# Shaping a nanobody against UPF0102 protein DLM53_10240

Target, UPF0102 protein DLM53_10240: MSRAAAGNEGERAAAQYLLARGYHILERNFRCAGAEVDLIALDGATLVFIEVKLRRSLARGAPIEAVTPAKQLRVRRAAQVYLSYSGRIFQHIRFDVVSVMKSAKGPDITHLKAAFATT

Starting nanobody, numbered sequentially along its chain: DVQLVESGGGLVQPGGSLRLSCAASGFTRSLVTMGWFRQAPGKEREFIGSINLKGGRAFYAVSEKGRFTISRDNSKNTLYLQMNSLRPEDTAVYYCAALLILFYWPYIYWGQGTLVTVSS

Modelled complex:
């Protein structure tokens, strides 16, 4: 399975998880120069920028790894770009991580709300 | 210093109209969007609509049902909210809001609010 195909499966699983919990997906794979984030969604009135991490069954057994400072910067830039062009003002903004691990019983999802600071 | 000053609120009968104004001053090139929110007693602040200052495109919350129009006078740096067919449920404090992007981060500035009361 290619890296792109595995990434797409992980993001689809994360999106389905969020939809089932009442989120509205606004964007997928949002990217431009220096800005990237896997999902942009609404949790009620809160605008949420979501990074999806695909964990392999061969992982070292460690907890979900924190988003690196470099990745955090790219997500913050994605928020800035999205807000500049959305035409809407959102009173609340949050950065989440959704960890996806495949298992025999389907995807195993861990959702870390407010996984890193907005500032 | 950034300031937003709302005006035009007041008492109006059901079915009436009001136009709210928001005078903006002290803004820089970091200002990207202006908009209107309202807060009825005991409720959370509710988005009404906004306008992107570079494209001039207005965006409206679905709940406003086409009764409200947002416009901007670029020459006076003033945002307007035209409200028609007002109902008692529209009674709220109306806030002007401005979105700025500074150092890669969004900041929201709020006006003091103007009270709109719709009652017979």
């Amino acid at each position: 399975m290619s890296r792109a195909a595995a990434g797409n499966e992980g993001e689809r699983a994360a999106a389905q998880y969020l939809l089932a919990r009442g989120y509205h997906i606004l964007e997928r794979n949002f990217r431009c120069a220096g800005a990237e984030v896997d999902l942009i969604a609404l949790d009620g009135a809160t605008l949420v920028f979501i990074e999806v991490k695909l964990r392999r069954s061969l992982a070292r057994g460690a907890p979900i790894e924190a988003v690196t400072p470099a990745k955090q910067l790219r997500v913050r830039r994605a928020a800035q770009v999205y807000l500049s062009y959305s035409g809407r003002i959102f009173q609340h903004i949050r950065f989440d991580v959704v960890s996806v691990m495949k298992s025999a019983k389907g995807p195993d999802i861990t959702h870390l709300k407010a996984a890193f600071a907005t500032t | 210093d950034v300031q937003l000053v709302e005006s035009g609120g007041g008492l109006v009968q059901p079915g009436g109209s009001l136009r709210l104004s928001c005078a903006a001053s002290g803004f820089t090139r970091s200002l990207v969007t202006m908009g209107w929110f309202r807060q009825a007693p005991g409720k959370e602040r509710e988005f009404i609509g906004s306008i992107n200052l570079k494209g001039g495109r207005a965006f409206y919350a679905v709940s406003e049902k086409g009764r409200f129009t947002i416009s901007r006078d670029n020459s006076k740096n003033t945002l307007y909210l035209q409200m028609n067919s007002l109902r008692p449920e529209d009674t709220a404090v109306y806030y002007c809001a401005a979105l700025l992007i500074l150092f890669y981060w969004p900041y929201i500035y709020w006006g003091q609010g103007t009270l709109v009361t719709v009652s017979s």

All structures and binding effects described here are computed predictions, not experimental measurements.

## CDR2 and CDR3 at the target's helix and loops

Trial 1 makes the swaps N52H/Y104A. Binder Asn52, in CDR2, hydrogen-bonds to the backbone of target Ser84, while Tyr104, in CDR3, grazes target Arg76, Arg77 and Gln80. Set against the starting design, which is the first baseline, the variant is indistinguishable in predicted binding and is not kept. Histidine preserves the hydrogen bond and reaches target Gly87, and the loosely engaged tyrosine may have little to lose.

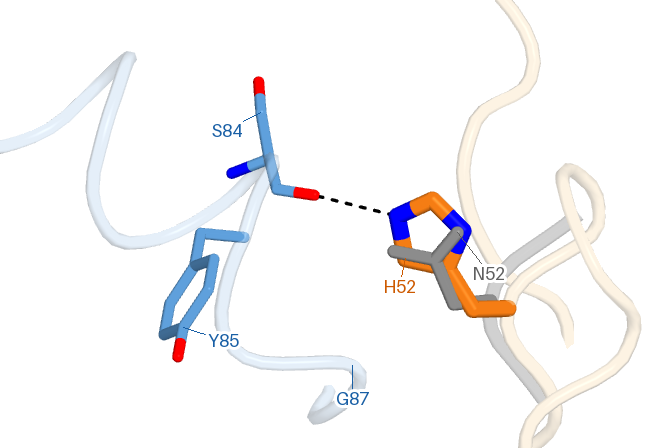
N52H beside target Ser84, Tyr85 and Gly87, with the old side chain gray, the new one orange and target residues blue. The close-ups each come from a single predicted structure, whose polar contacts are dashed; the text goes by what most predictions agree on, which may be fewer bonds.

Trial 2, N52R/P106I, replaces the same asparagine along with CDR3 Pro106, which rests on target Leu83. The model predicts greatly improved binding, and this variant becomes the baseline. Arg52 lies against target Tyr85 and Gly87, and Ile106 covers Ala79 and Leu83 on the target helix. Nearby, binder Tyr104 reaches target Leu73 and Ile108 shifts onto target Ile93. Broader hydrophobic packing is a plausible cause, although the trial cannot divide credit between the swaps.

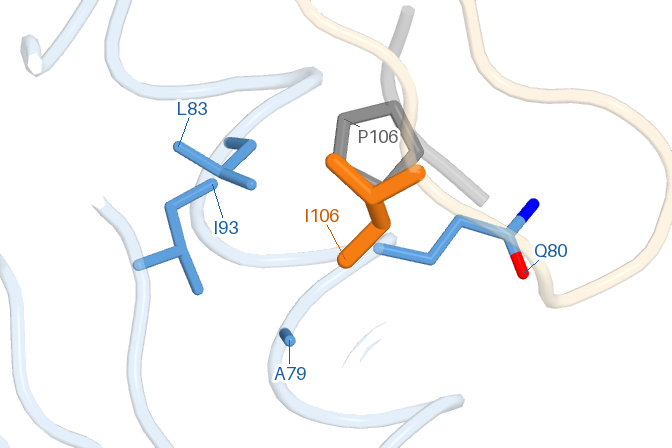
P106I with target Ala79, Gln80, Leu83 and Ile93.

Trial 3 introduces S50N/F59L in CDR2, where Ser50 hydrogen-bonds to the backbone of target Gly87 and Phe59 leans on target Arg88. With this pair included, the binder is expected to underperform the baseline. Asn50 adds a hydrogen bond to the backbone of target Ile89, and Leu59 still meets Arg88. Binder Val32 loses target Ser84, but the contacts offer no clear explanation.

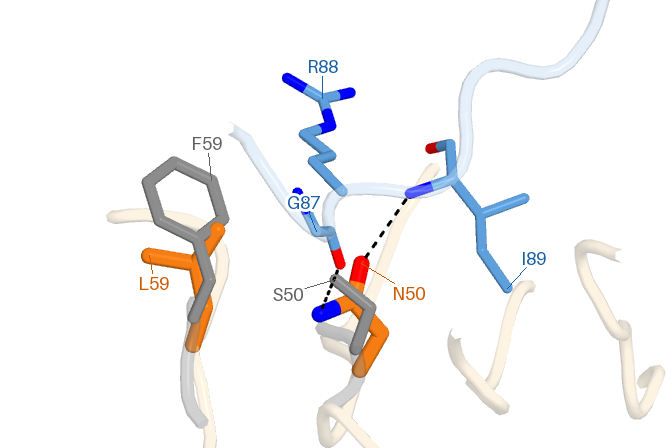
S50N/F59L beside target Gly87, Arg88 and Ile89.

Trial 4, W105D, replaces a CDR3 tryptophan that touches target Arg76, Thr118 and Thr119. With aspartate in place, the binder is predicted to outbind the baseline, and the swap is carried forward. Asp105 retains only the Thr119 contact, but its neighbor Ile106 gains a backbone-to-backbone hydrogen bond with target Thr118. Removing the bulky ring probably lets the two main chains approach.

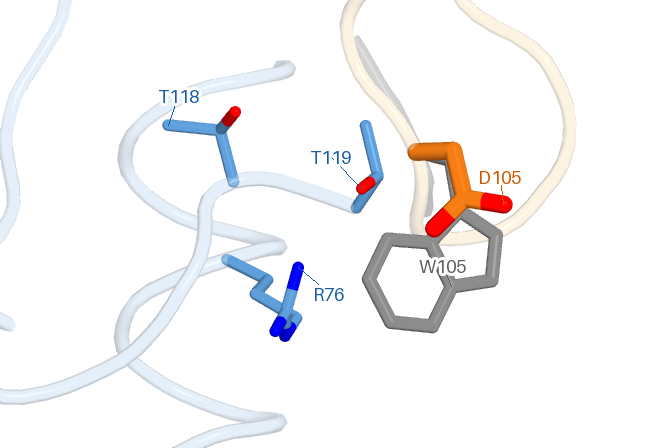
W105D with target Arg76, Thr118 and Thr119.

Trial 5 tests I106Q, at the residue that now combines this backbone bond with packing against target Ala79 and Leu83. The swap leaves a weaker predicted binder. Gln106 touches target Leu83 and Ile93, but the Ala79 contact and the bond to Thr118 disappear. A polar amide likely suits this nonpolar patch poorly.

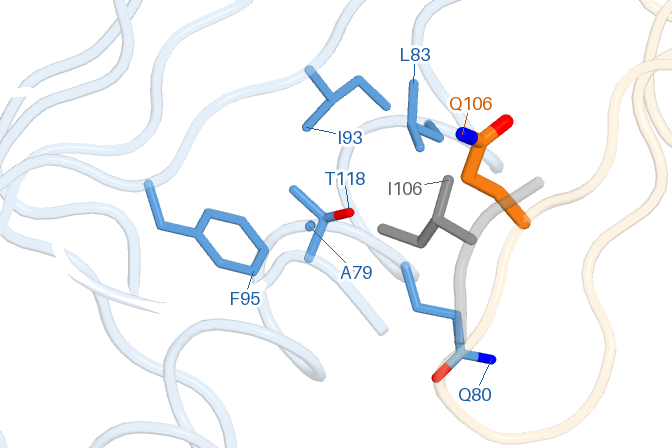
I106Q among target Ala79, Leu83, Ile93 and Thr118.

Trial 6, I106V, shortens the same isoleucine by one carbon. Compared with the baseline, its computed binding is far inferior. Val106 holds only target Leu83, losing Ala79 and the backbone bond, while binder Tyr107 and Ile108 release target Thr119 and Ile93, respectively. Hydrophobic character alone seems insufficient: the side chain may need isoleucine's reach to seat this stretch of CDR3.

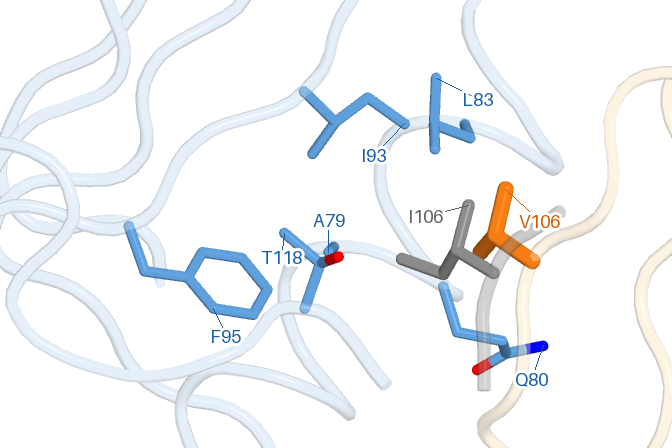
I106V among target Ala79, Leu83, Ile93 and Thr118.

Trial 7 makes the CDR3 swaps F103L/Y104L. Phe103 only brushes target Gln80, whereas Tyr104 lies across target Leu73, Arg76 and Arg77 and hydrogen-bonds to the last. The model reports essentially unaltered binding, so the baseline stands. Leu103 makes no lasting contact, and Leu104 loses the hydrogen bond but keeps the packing and adds target Gln80. An aromatic ring appears dispensable at both positions.

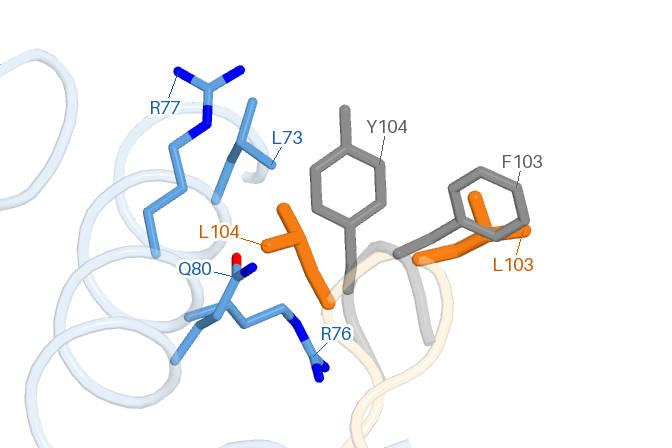
F103L/Y104L along target Leu73, Arg76, Arg77 and Gln80.

## Around target Ile89 and Leu83

Trial 8 combines S50N/R52Y. In the current baseline, Ser50 hydrogen-bonds to the backbone of target Gly87, while Arg52 touches that glycine and bonds to the backbone of target Ser84. Carrying both swaps, the binder is expected to fall far short of the baseline. Tyr52 reproduces the arginine's contacts and Asn50 adds contacts with target Arg88 and Ile89, yet binder Val32 and Ala97 lose target Ser84 and Ile89, respectively. Both variants containing Asn50 fare worse, hinting that it disturbs the fit of this target loop, though it is never tested alone.

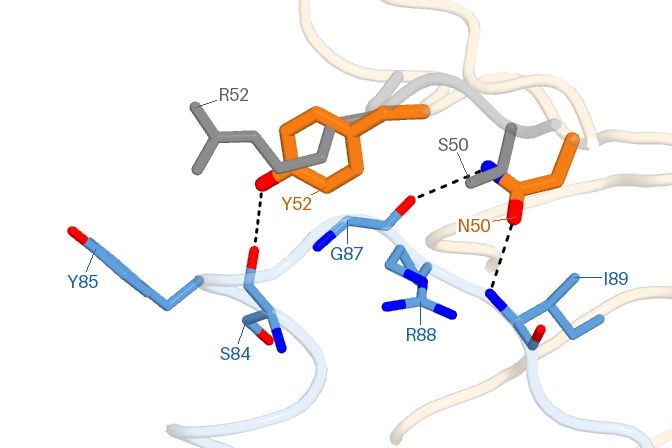
S50N/R52Y beside target Ser84, Gly87, Arg88 and Ile89.

Trial 9, G35L, adds a side chain at the end of CDR1, where glycine lies just within reach of target Ile89. With leucine in place, the modelled binder falls far below the baseline. No reliable bound arrangement emerges, so new contacts cannot be assigned. One possibility is that leucine fills space the target's Ile89 needs.

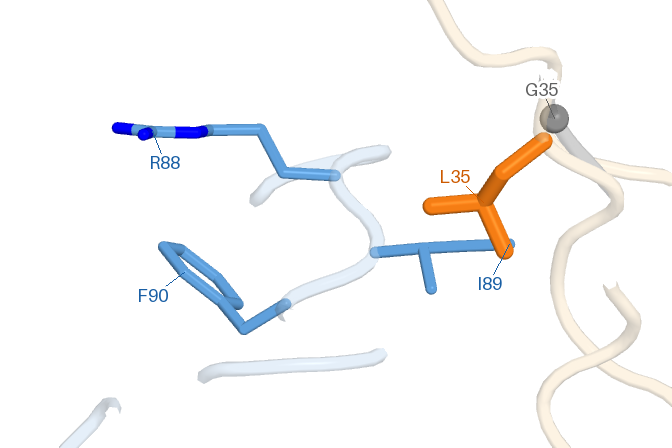
G35L laid onto the earlier design's pose, near target Arg88, Ile89 and Phe90.

Trial 10, G35H/F59Q, changes that glycine together with the phenylalanine resting on target Arg88. The pair yields a much weaker predicted binder, again with uncertain placement on the target. Crowding at binder position 35 would fit both histidine and leucine, though losing the Phe59 ring may also contribute.

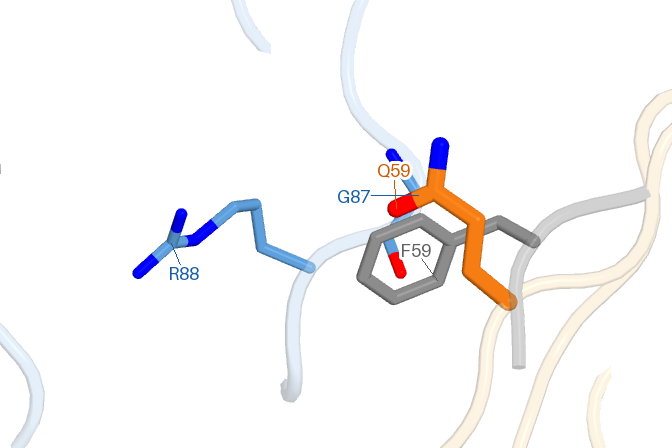
F59Q near target Gly87 and Arg88.

Trial 11 makes I106A/I108L. Binder Ile106 contacts target Ala79, Leu83 and Thr118, and Ile108 meets Ile93 on a target strand. Set against the baseline, the variant is far inferior in predicted binding. Ala106 scarcely reaches target Leu83, Leu108 moves to target Ile89, and binder Ile101 leaves target Gln80. The result agrees with the cost of shortening Ile106 to valine, but the share due to I108L is unknown.

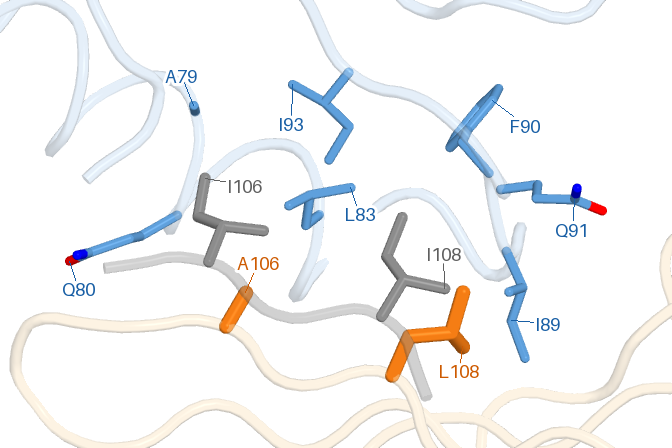
I106A/I108L with target Ala79, Leu83, Ile89 and Ile93.

Trial 12, G35L/L99N, alters the glycine near target Ile89 and CDR3 Leu99, which bridges target Leu83 and Ile89. The model predicts severely impaired binding and cannot settle on a bound geometry. Asparagine is probably a poor partner for these hydrophobic residues, but G35L is already very costly alone, so L99N cannot be judged separately.

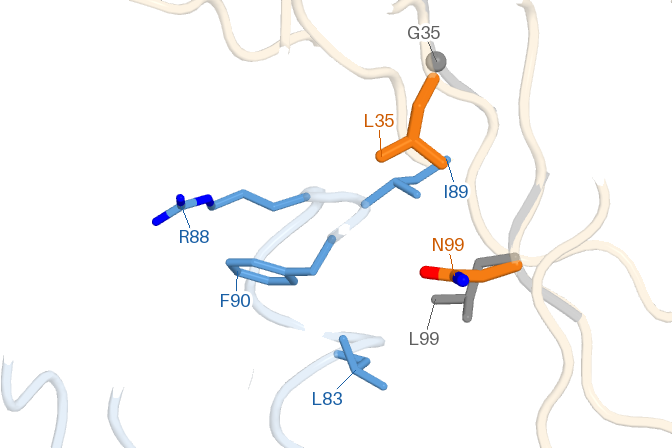
G35L/L99N laid onto the earlier design's pose, near target Leu83, Arg88, Ile89 and Phe90.

## Around target Gly87 and Gln80

Trial 13 introduces T33V/I101L. Thr33, in CDR1, touches target Ile89, and Ile101, in CDR3, touches target Gln80. With these swaps included, the binder is expected to outbind the baseline, and both are kept. Val33 contacts target Gly87 as well as Ile89. Leu101 stays on Gln80, which now also meets binder Ile106 and forms a backbone hydrogen bond with binder Asp105. Trading a hydroxyl for a methyl beside Ile89 may help, as may a resettling of CDR3, but neither swap is isolated.

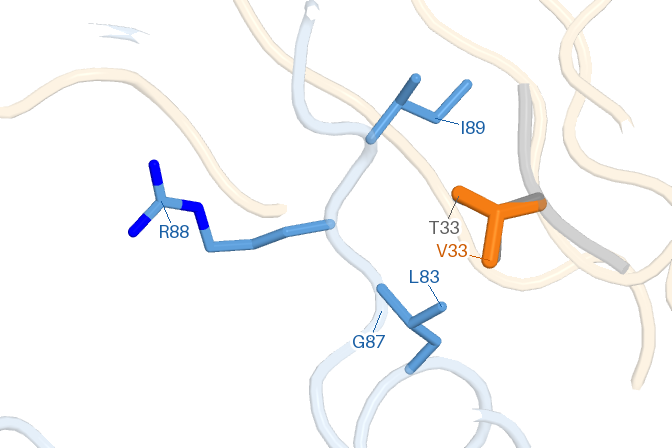
T33V beside target Leu83, Gly87, Arg88 and Ile89.

Trial 14, V33I/F103L, enlarges the valine on target Gly87 and Ile89 and replaces Phe103, which now has a backbone hydrogen bond to target Gln80. With both in place, the modelled binder roughly matches the baseline, which is retained. Ile33 adds target Arg88 and Leu103 keeps the hydrogen bond. Position 33 seems to accommodate an extra carbon without evident benefit.

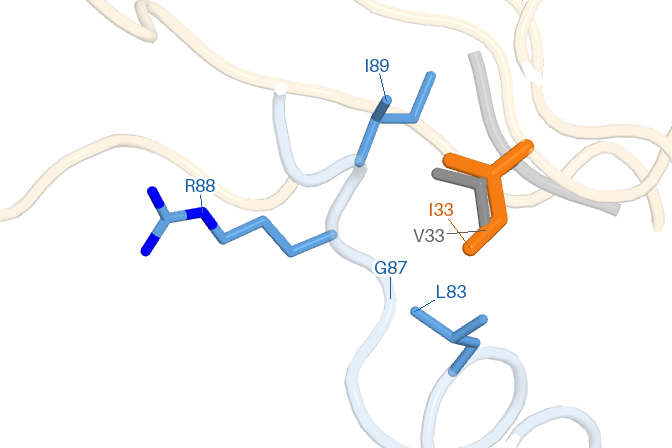
V33I beside target Leu83, Gly87, Arg88 and Ile89.

Trial 15 tests S50G/I106V. Binder Ser50 bonds to target Gly87, while Ile106 now sits against target Gln80 and Leu83 and retains its bond to Thr118. The swaps leave a far weaker predicted binder. Gly50 loses its hydrogen bond, and Val106 again holds only Leu83. Valine's earlier effect could account for the drop, leaving the serine's contribution uncertain.

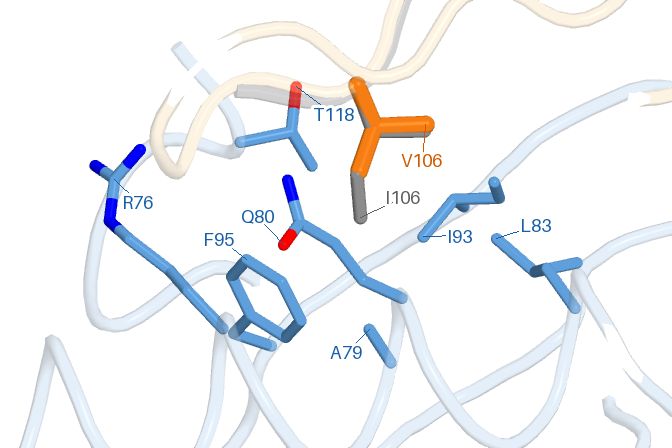
I106V among target Gln80, Leu83, Ile93 and Thr118.

Trial 16 makes L101F/D105L. Binder Leu101 rests on target Gln80, and Asp105 now forms a salt bridge with target Arg76 besides contacting Gln80 and Thr119. Compared with the baseline, predicted binding is about the same, and the pair is not adopted. Phe101 adds target Leu83, while Leu105 gives up only the salt bridge. Either that charge pair matters little or the added packing offsets its loss.

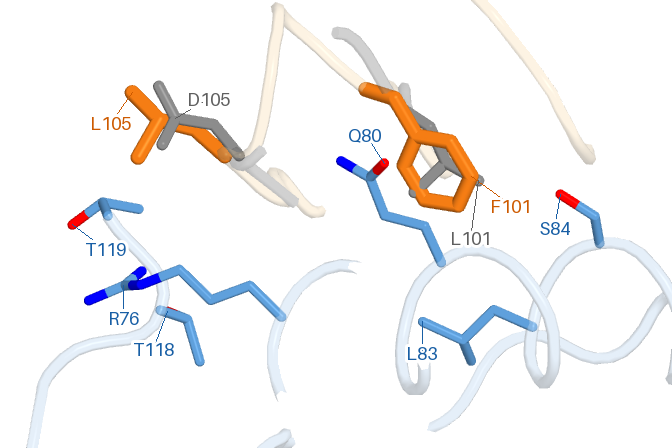
L101F/D105L with target Arg76, Gln80, Leu83 and Thr119.

## The whole interface

The best design comes from trial 13 and carries T33V/N52R/I101L/W105D/P106I. It is predicted to bind far better than the starting nanobody, through a confidently modelled interface.

Final sequence: DVQLVESGGGLVQPGGSLRLSCAASGFTRSLVVMGWFRQAPGKEREFIGSIRLKGGRAFYAVSEKGRFTISRDNSKNTLYLQMNSLRPEDTAVYYCAALLLLFYDIYIYWGQGTLVTVSS

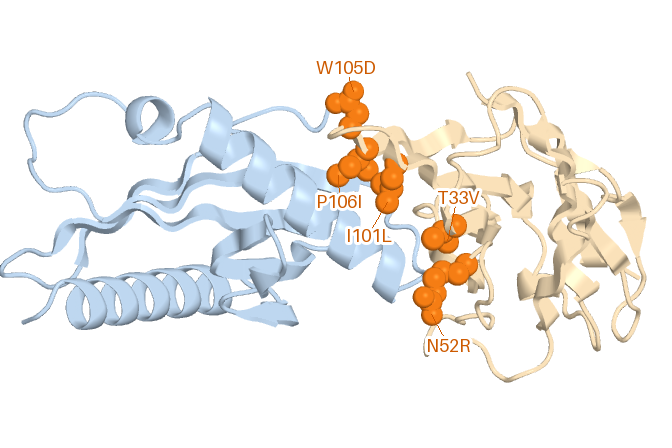
The final complex, with the target pale blue, the binder pale orange and side chains that differ from the start as orange spheres.

The predictions most clearly favor isoleucine at binder position 106, packed against target Leu83 with its backbone bonded to target Thr118. Beside it, position 105 does better with aspartate than tryptophan, perhaps more for its size than its charge. Along the target helix, binder positions 101, 103 and 104 are more forgiving, accepting leucine or an aromatic residue in the combinations tried.

Around target Gly87 to Ile89, the favored binder has valine or isoleucine at 33, glycine at 35, and Ser50, Arg52 and Phe59, although only position 35 is tested alone. Binder Leu99 and Ile108 supply further hydrophobic packing, and the untested framework residues Phe37, Arg45 and Trp110 meet target Gln91. The predictions argue against a shorter or polar side chain at 106, bulk at 35 and, more tentatively, asparagine at 50.